Interviewer: What chemical problem does this site pose for a binder?

Designer: It is a helical surface where greasy patches sit among many lysines. The greasy parts, built from isoleucine and aromatic side chains, call for close-fitting nonpolar partners. The lysines call for acids, and they repel other positive charges. A binder has to satisfy both within a few turns of helix.

Interviewer: Let me put the sequences down. The target is a DUF1722 domain-containing protein from Staphylococcus, and the chain shown may be only one domain of it: MKEITKIQKYWHYQKYNVMMRDYRDYLHIKTIIKHGATYEELIQAIDTILQKPIGHKAFINTFQHLWGYFKKEATIEEKEHYLQIMDLLESQSTHYTSYIHFIQQLIQKYNNQYLYQSAIMDIS
The binder is a minibinder of 63 residues, and this is the first parent sequence: QISAEELARALFRLILDNDGKVPSEETKDRHERLVRQLSAIDPEYPESIWLAKQAMEAAEKQQ
How firm is the evidence we are about to discuss?

Designer: Structures and binding outcomes alike are computed estimates, drawn from predicted interfaces; nobody has measured them.

Interviewer: Then start with Q62L. Q62 sits near the end of the binder's helix 3, where its side chain hydrogen-bonds to the backbone of the target's H65 and rests against Y69. Could Q62L cost the binder some of its grip on the target?

Designer: No, the predicted grip tightens, so Q62L joins the parent sequence. L62 gives up the hydrogen bond and lies against G68 and Y69 instead. A nonpolar side chain probably suits the face of an aromatic ring better than an amide does.

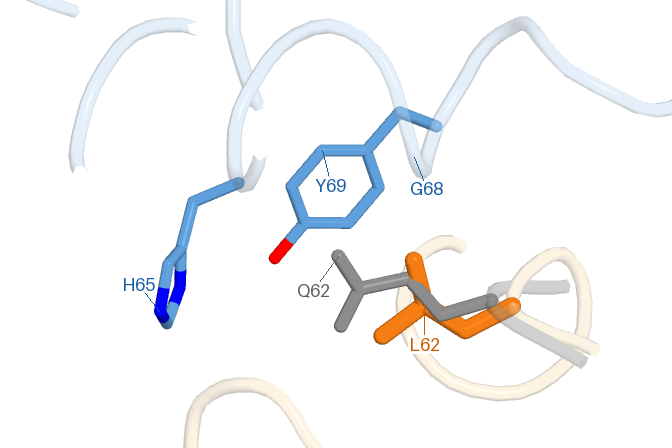
Q62L beside target residues H65, G68 and Y69, with the old side chain in gray, the new one in orange and the target in blue. Throughout, dashed lines are the polar contacts of just the one model drawn; some don't hold up in repeat predictions, and the text doesn't count them.

Interviewer: The next mutant has two edits, D19E and L51W. D19, in the loop after helix 1, forms a salt bridge with the target's K15 and a hydrogen bond with Y26. L51, on helix 3, presses on Q8, K9 and H12. What are they likely to do to binding?

Designer: Likely diminish it, by the prediction, so the parent sequence stays. The puzzle is that contacts are gained. E19 pairs with both K15 and K30 and hydrogen-bonds to W11 and Y26, while W51 keeps its neighbors and adds Q117. One loss is the hydrogen bond from the backbone of the binder's S48 to Q8. The bulk of tryptophan may be to blame, but the two edits can't be separated here.

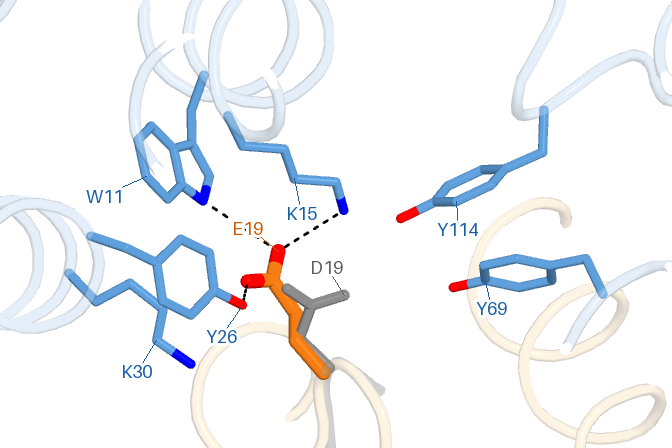
D19E beside target residues W11, K15, Y26, K30, Y69 and Y114.

Interviewer: Now F12W. F12 is on helix 1, buried against the target's I4, I7, Q8, W11 and I33. Does the F12W mutant bind more tightly than the parent sequence?

Designer: No; binding is predicted to be weaker, and the edit is dropped. W12 hydrogen-bonds to Q8 and lies against it, but its contacts with I4, I7, W11 and I33 are gone. The larger, partly polar ring seems a poor match for a greasy pocket that phenylalanine fills.

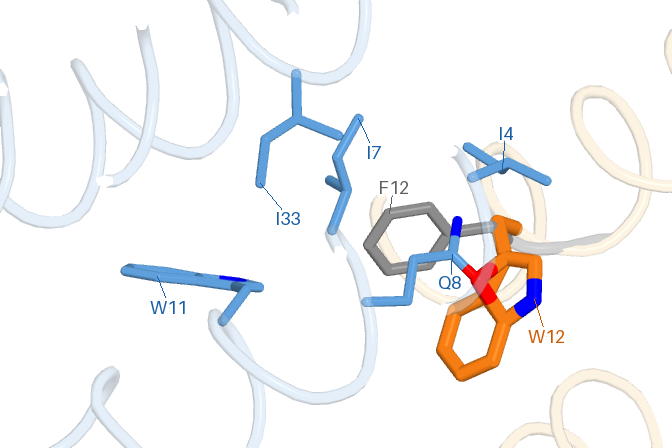
F12W beside target residues I4, I7, Q8, W11 and I33.

Interviewer: One position along helix 1 is R13, which lies against the target's K34. Were the binder to carry R13Y, how would it fare?

Designer: Likely on par with the parent sequence, the model says, so R13Y is not carried forward. Y13 still lies against K34, and its side chain adds a hydrogen bond to the backbone of I33. Removing a positive charge from beside a lysine looks sensible, yet elsewhere Y45 loses its contact with I4, which may offset the benefit.

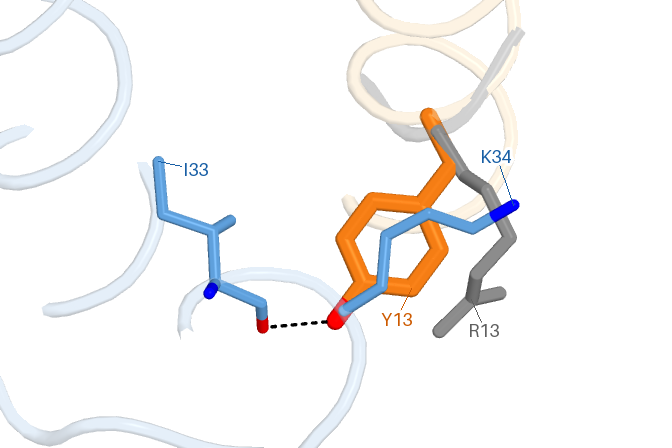
R13Y beside target residues I33 and K34.

Interviewer: Then take R13Y again, together with Q54V. Q54 is on helix 3, against the target's Y114. Does the pair improve complementarity at the interface?

Designer: Yes, predicted binding improves, and both edits enter the parent sequence. Y13 makes the same contacts as before, while V54 touches Q113 as well as Y114. Since R13Y alone is predicted to change little, the gain appears only once Q54V is added, though Q54V is never tested by itself. A nonpolar side chain plausibly suits the tyrosine ring better than glutamine.

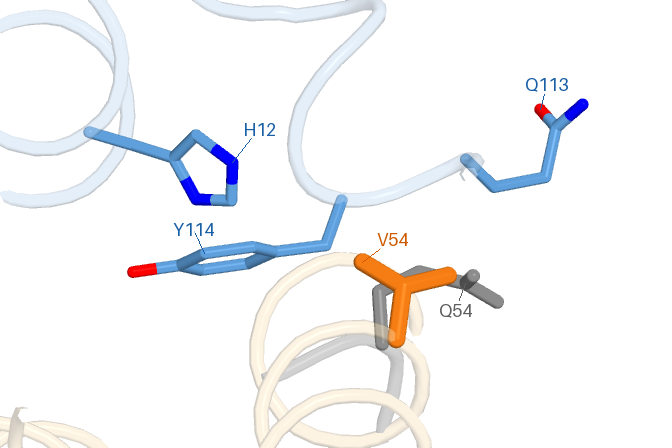
Q54V beside target residues H12, Q113 and Y114.

Interviewer: I'd like to know whether D19E, now on its own, tends to improve or spoil binding. In this parent sequence D19 has its salt bridge with K15 and hydrogen bonds to both Y26 and Y114.

Designer: It tends to spoil it, and badly, according to the prediction. D19 stays. The model can't settle on a placement for the mutant, so there are no new contacts to read. Glutamate keeps the negative charge, so charge alone doesn't account for the drop, and the cause remains open.

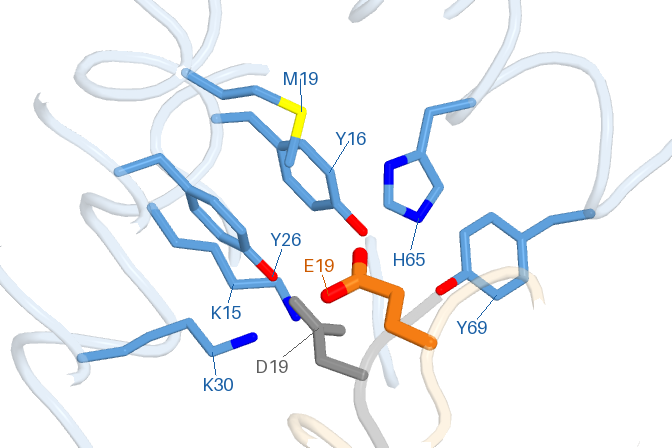
D19E laid onto the parent's pose, beside target residues K15, Y16, M19, Y26, K30, H65 and Y69.

Interviewer: On to W50T. W50 is on helix 3 and covers the target's Q117. Could this edit cost the binder some of its grip?

Designer: Yes, the predicted grip loosens a great deal, and W50 is kept. T50 makes no lasting contact with the target. The likely reason is size: threonine is too small to replace the broad surface of tryptophan.

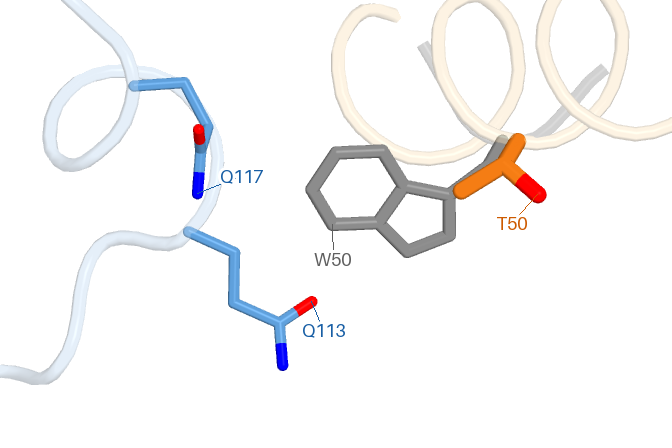
W50T beside target residues Q113 and Q117.

Interviewer: A double mutant next, E47Y with L51M, both on helix 3. E47 touches T5 and K9 and forms a salt bridge with K9; L51 presses on Q8, K9 and H12. What's the likely effect?

Designer: Likely nothing much, as predicted, and the parent sequence is unchanged. Y47 gives up the salt bridge but lies against T5, Q8 and K9. M51 touches H12 and Y114. S48 loses its hydrogen bonds to T5 and Q8, and F12 loses W11. Gains and losses may cancel, but the pair doesn't show what either edit does alone.

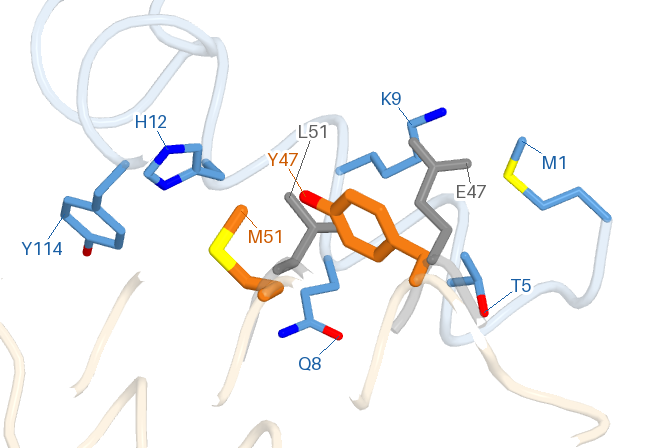
E47Y and L51M beside target residues M1, T5, Q8, K9, H12 and Y114.

Interviewer: Y45 is in the loop just before helix 3, lying against the target's K2. With Y45I, does the mutant bind more tightly than the parent sequence?

Designer: No; binding is predicted to be far weaker, so Y45 stays. I45 has no lasting contact with the target, and S48 loses its hydrogen bond to T5. An aromatic ring can sit well against a lysine, and isoleucine offers no such surface.

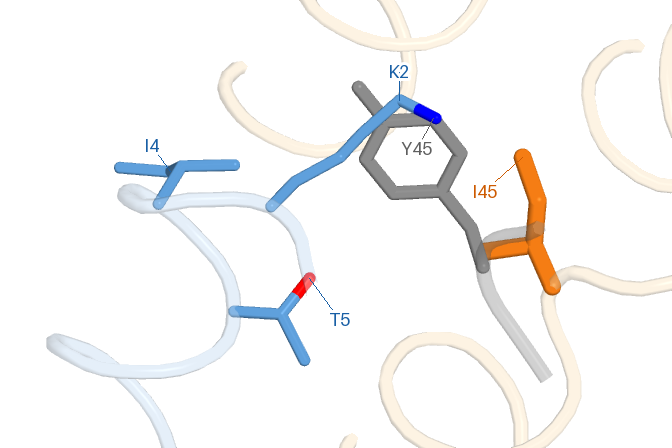
Y45I beside target residues K2, I4 and T5.

Interviewer: Back to E47, with its salt bridge to K9, and to L62, which rests on G68 and Y69. Were the binder to carry E47R and L62P together, how would it fare?

Designer: Likely much worse than the parent sequence, by the model's estimate; neither edit is kept. R47 still touches T5 but brings a positive charge close to K9, and P62 shifts to H65. Charge repulsion is a plausible contributor, as is proline's poor fit within a helix. The pair doesn't tell us which matters more.

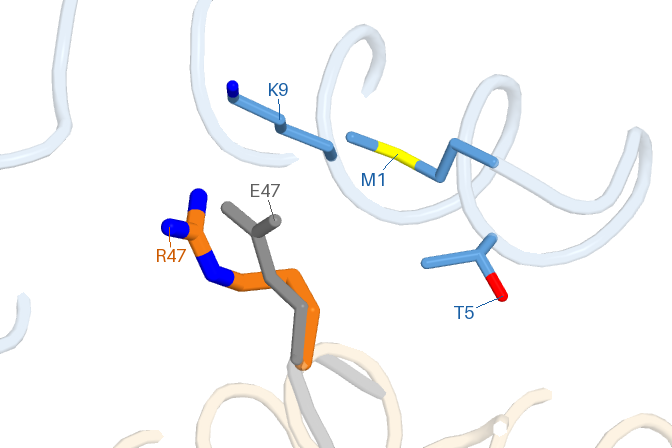
E47R beside target residues M1, T5 and K9.

Interviewer: What about K61S? K61, near the end of helix 3, only grazes the target's G68, Y69, K72 and E73. Does the edit improve complementarity?

Designer: No, predicted binding is essentially unchanged, and K61 stays. S61 grazes Y69 and K72, and V54 loses its touch on Q113. A side chain with so little contact probably has little to lose.

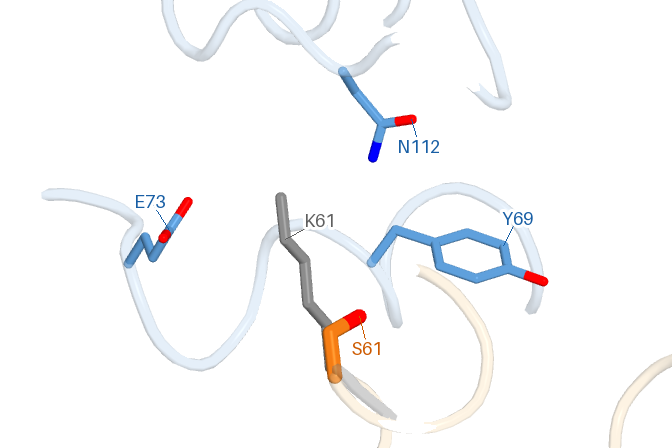
K61S beside target residues Y69, E73 and N112.

Interviewer: Now four edits at once: R9Q, E47R, K61D and L62P. R9, on helix 1, lies against the target's I4, and the other three residues touch what we've already described. Do they tend to improve or spoil binding?

Designer: They tend to spoil it, by a wide predicted margin, and all four are dropped. The model finds no trustworthy placement, so contacts can't explain the result. E47R and L62P are already predicted to do great harm as a pair, so this mutant says little about R9Q or K61D.

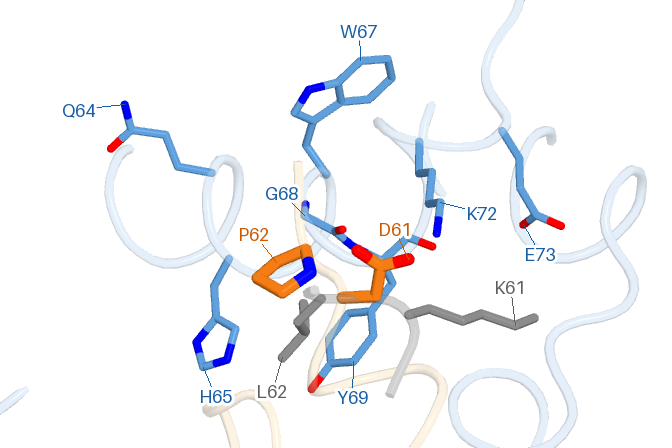
K61D and L62P laid onto the parent's pose, beside target residues Q64, H65, W67, G68, Y69, K72 and E73.

Interviewer: Another four, all on helix 3: S48N, W50T, V54Y and A55L. S48 hydrogen-bonds to T5 and Q8, with a further bond from its backbone to Q8. W50 covers Q117, V54 touches Q113 and Y114, and A55 touches Y114. Could this set cost the binder some grip?

Designer: Yes, the predicted grip loosens severely, and the parent sequence stands. N48 keeps the hydrogen bonds to T5 and Q8 but loses the backbone one. Y54 and L55 hold the same neighbors as before, while T50 again has no lasting contact. W50T is predicted to be very damaging even alone, so it may account for much of this; the other three can't be judged.

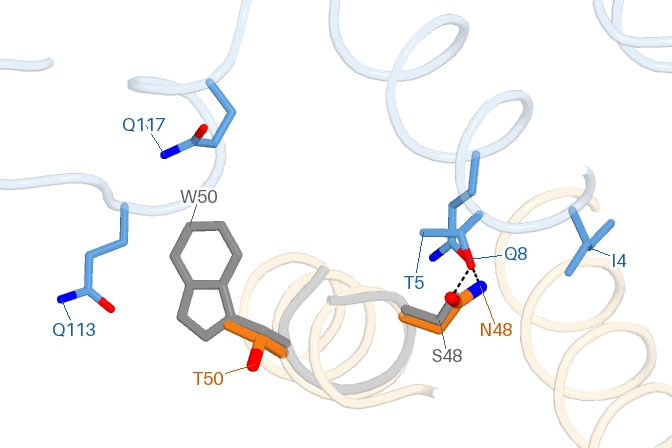
S48N and W50T beside target residues I4, T5, Q8, Q113 and Q117.

Interviewer: Then S48T by itself, starting from those same S48 hydrogen bonds. What is it likely to do?

Designer: Likely diminish binding, in the model's view, so S48 remains. T48 keeps every hydrogen bond and also lies against Q8, though F12 loses W11. The local contacts don't explain the drop. Slight crowding from threonine's extra methyl is a possibility, no more.

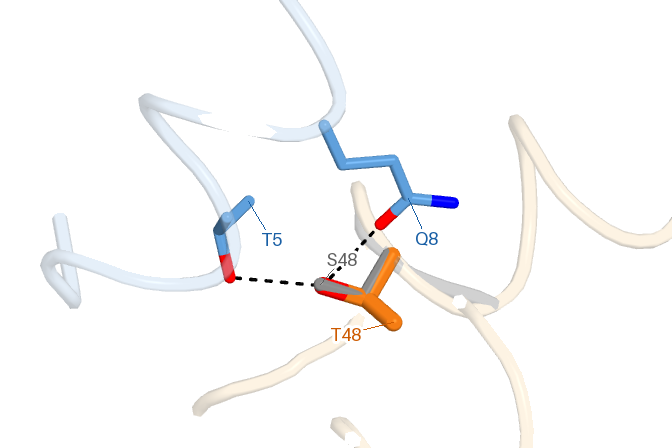
S48T beside target residues T5 and Q8.

Interviewer: The next mutant combines R9K, D19E, A52S and M56L. R9 lies against I4, D19 has its K15, Y26 and Y114 contacts, A52 on helix 3 only brushes Q8, and M56 has no steady contact. Does it bind more tightly than the parent sequence?

Designer: Yes, it is predicted to bind more tightly, and all four edits are carried forward. K9 still touches I4. E19 forms salt bridges with K15 and K30 and hydrogen bonds with W11 and Y26. S52 and L56 are no more engaged than the residues they replace. Reaching two lysines may help, but D19E alone is predicted to be far worse, so its effect depends on its companions. Which of them matters is unknown.

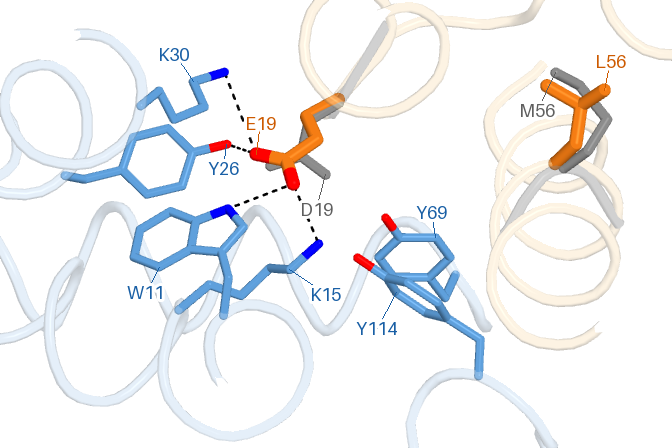
D19E and M56L beside target residues W11, K15, Y26, K30, Y69 and Y114.

Interviewer: And W50R, where W50 again covers Q117? How would the binder fare with it?

Designer: Likely worse than the parent sequence, the prediction says, so W50 stays. R50 forms a hydrogen bond with Q117, but the binder's K61 loses a salt bridge with E73. One polar contact seems not to make up for tryptophan's broad surface.

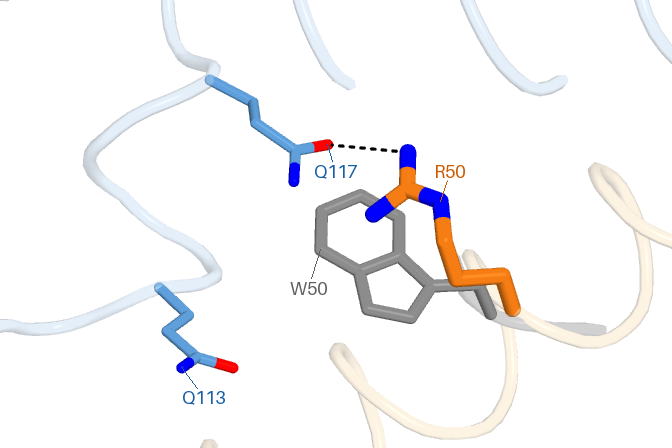
W50R beside target residues Q113 and Q117.

Interviewer: Where does that leave the design?

Designer: The mutant with R9K, D19E, A52S and M56L, built on Q62L, R13Y and Q54V, is the best overall. It is predicted to bind far better than the starting sequence, through a confidently modelled interface: QISAEELAKALFYLILDNEGKVPSEETKDRHERLVRQLSAIDPEYPESIWLSKVALEAAEKLQ

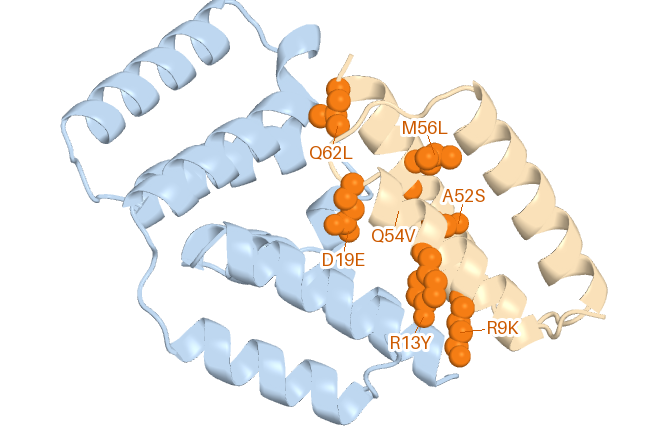
The whole final complex, with the target in pale blue, the binder in pale orange and the side chains that differ from the start as orange spheres.

Interviewer: So what does this target want from a binder?

Designer: The predictions favor nonpolar side chains where the target is greasy. Phenylalanine at 12 fills the pocket around I4, I7, W11 and I33, and tryptophan there looks worse. Leucine at 62 suits G68 and Y69. Valine at 54 appears to suit Y114, though it is only tested alongside other edits. Position 50 needs tryptophan's breadth over Q117: both threonine and arginine are predicted to weaken binding. Position 45 favors tyrosine against K2, and isoleucine fares badly.

Interviewer: And the charges?

Designer: Acids face the lysines: D17 pairs with K34, E44 with K2 and E47 with K9. At 47, tyrosine is tolerated alongside L51M, while arginine appears only in mutants that fail, always with L62P, so its share of the blame is uncertain. Position 19 wants an acid, but glutamate is favored only in the right company. Serine at 48 is best left alone, since even threonine is predicted to cost binding. Position 61 is more forgiving, at least of serine. What to avoid, then, is trimming the large aromatics, forcing a bulkier ring into the pocket at 12, and, more tentatively, adding positive charge near K9 or proline at 62.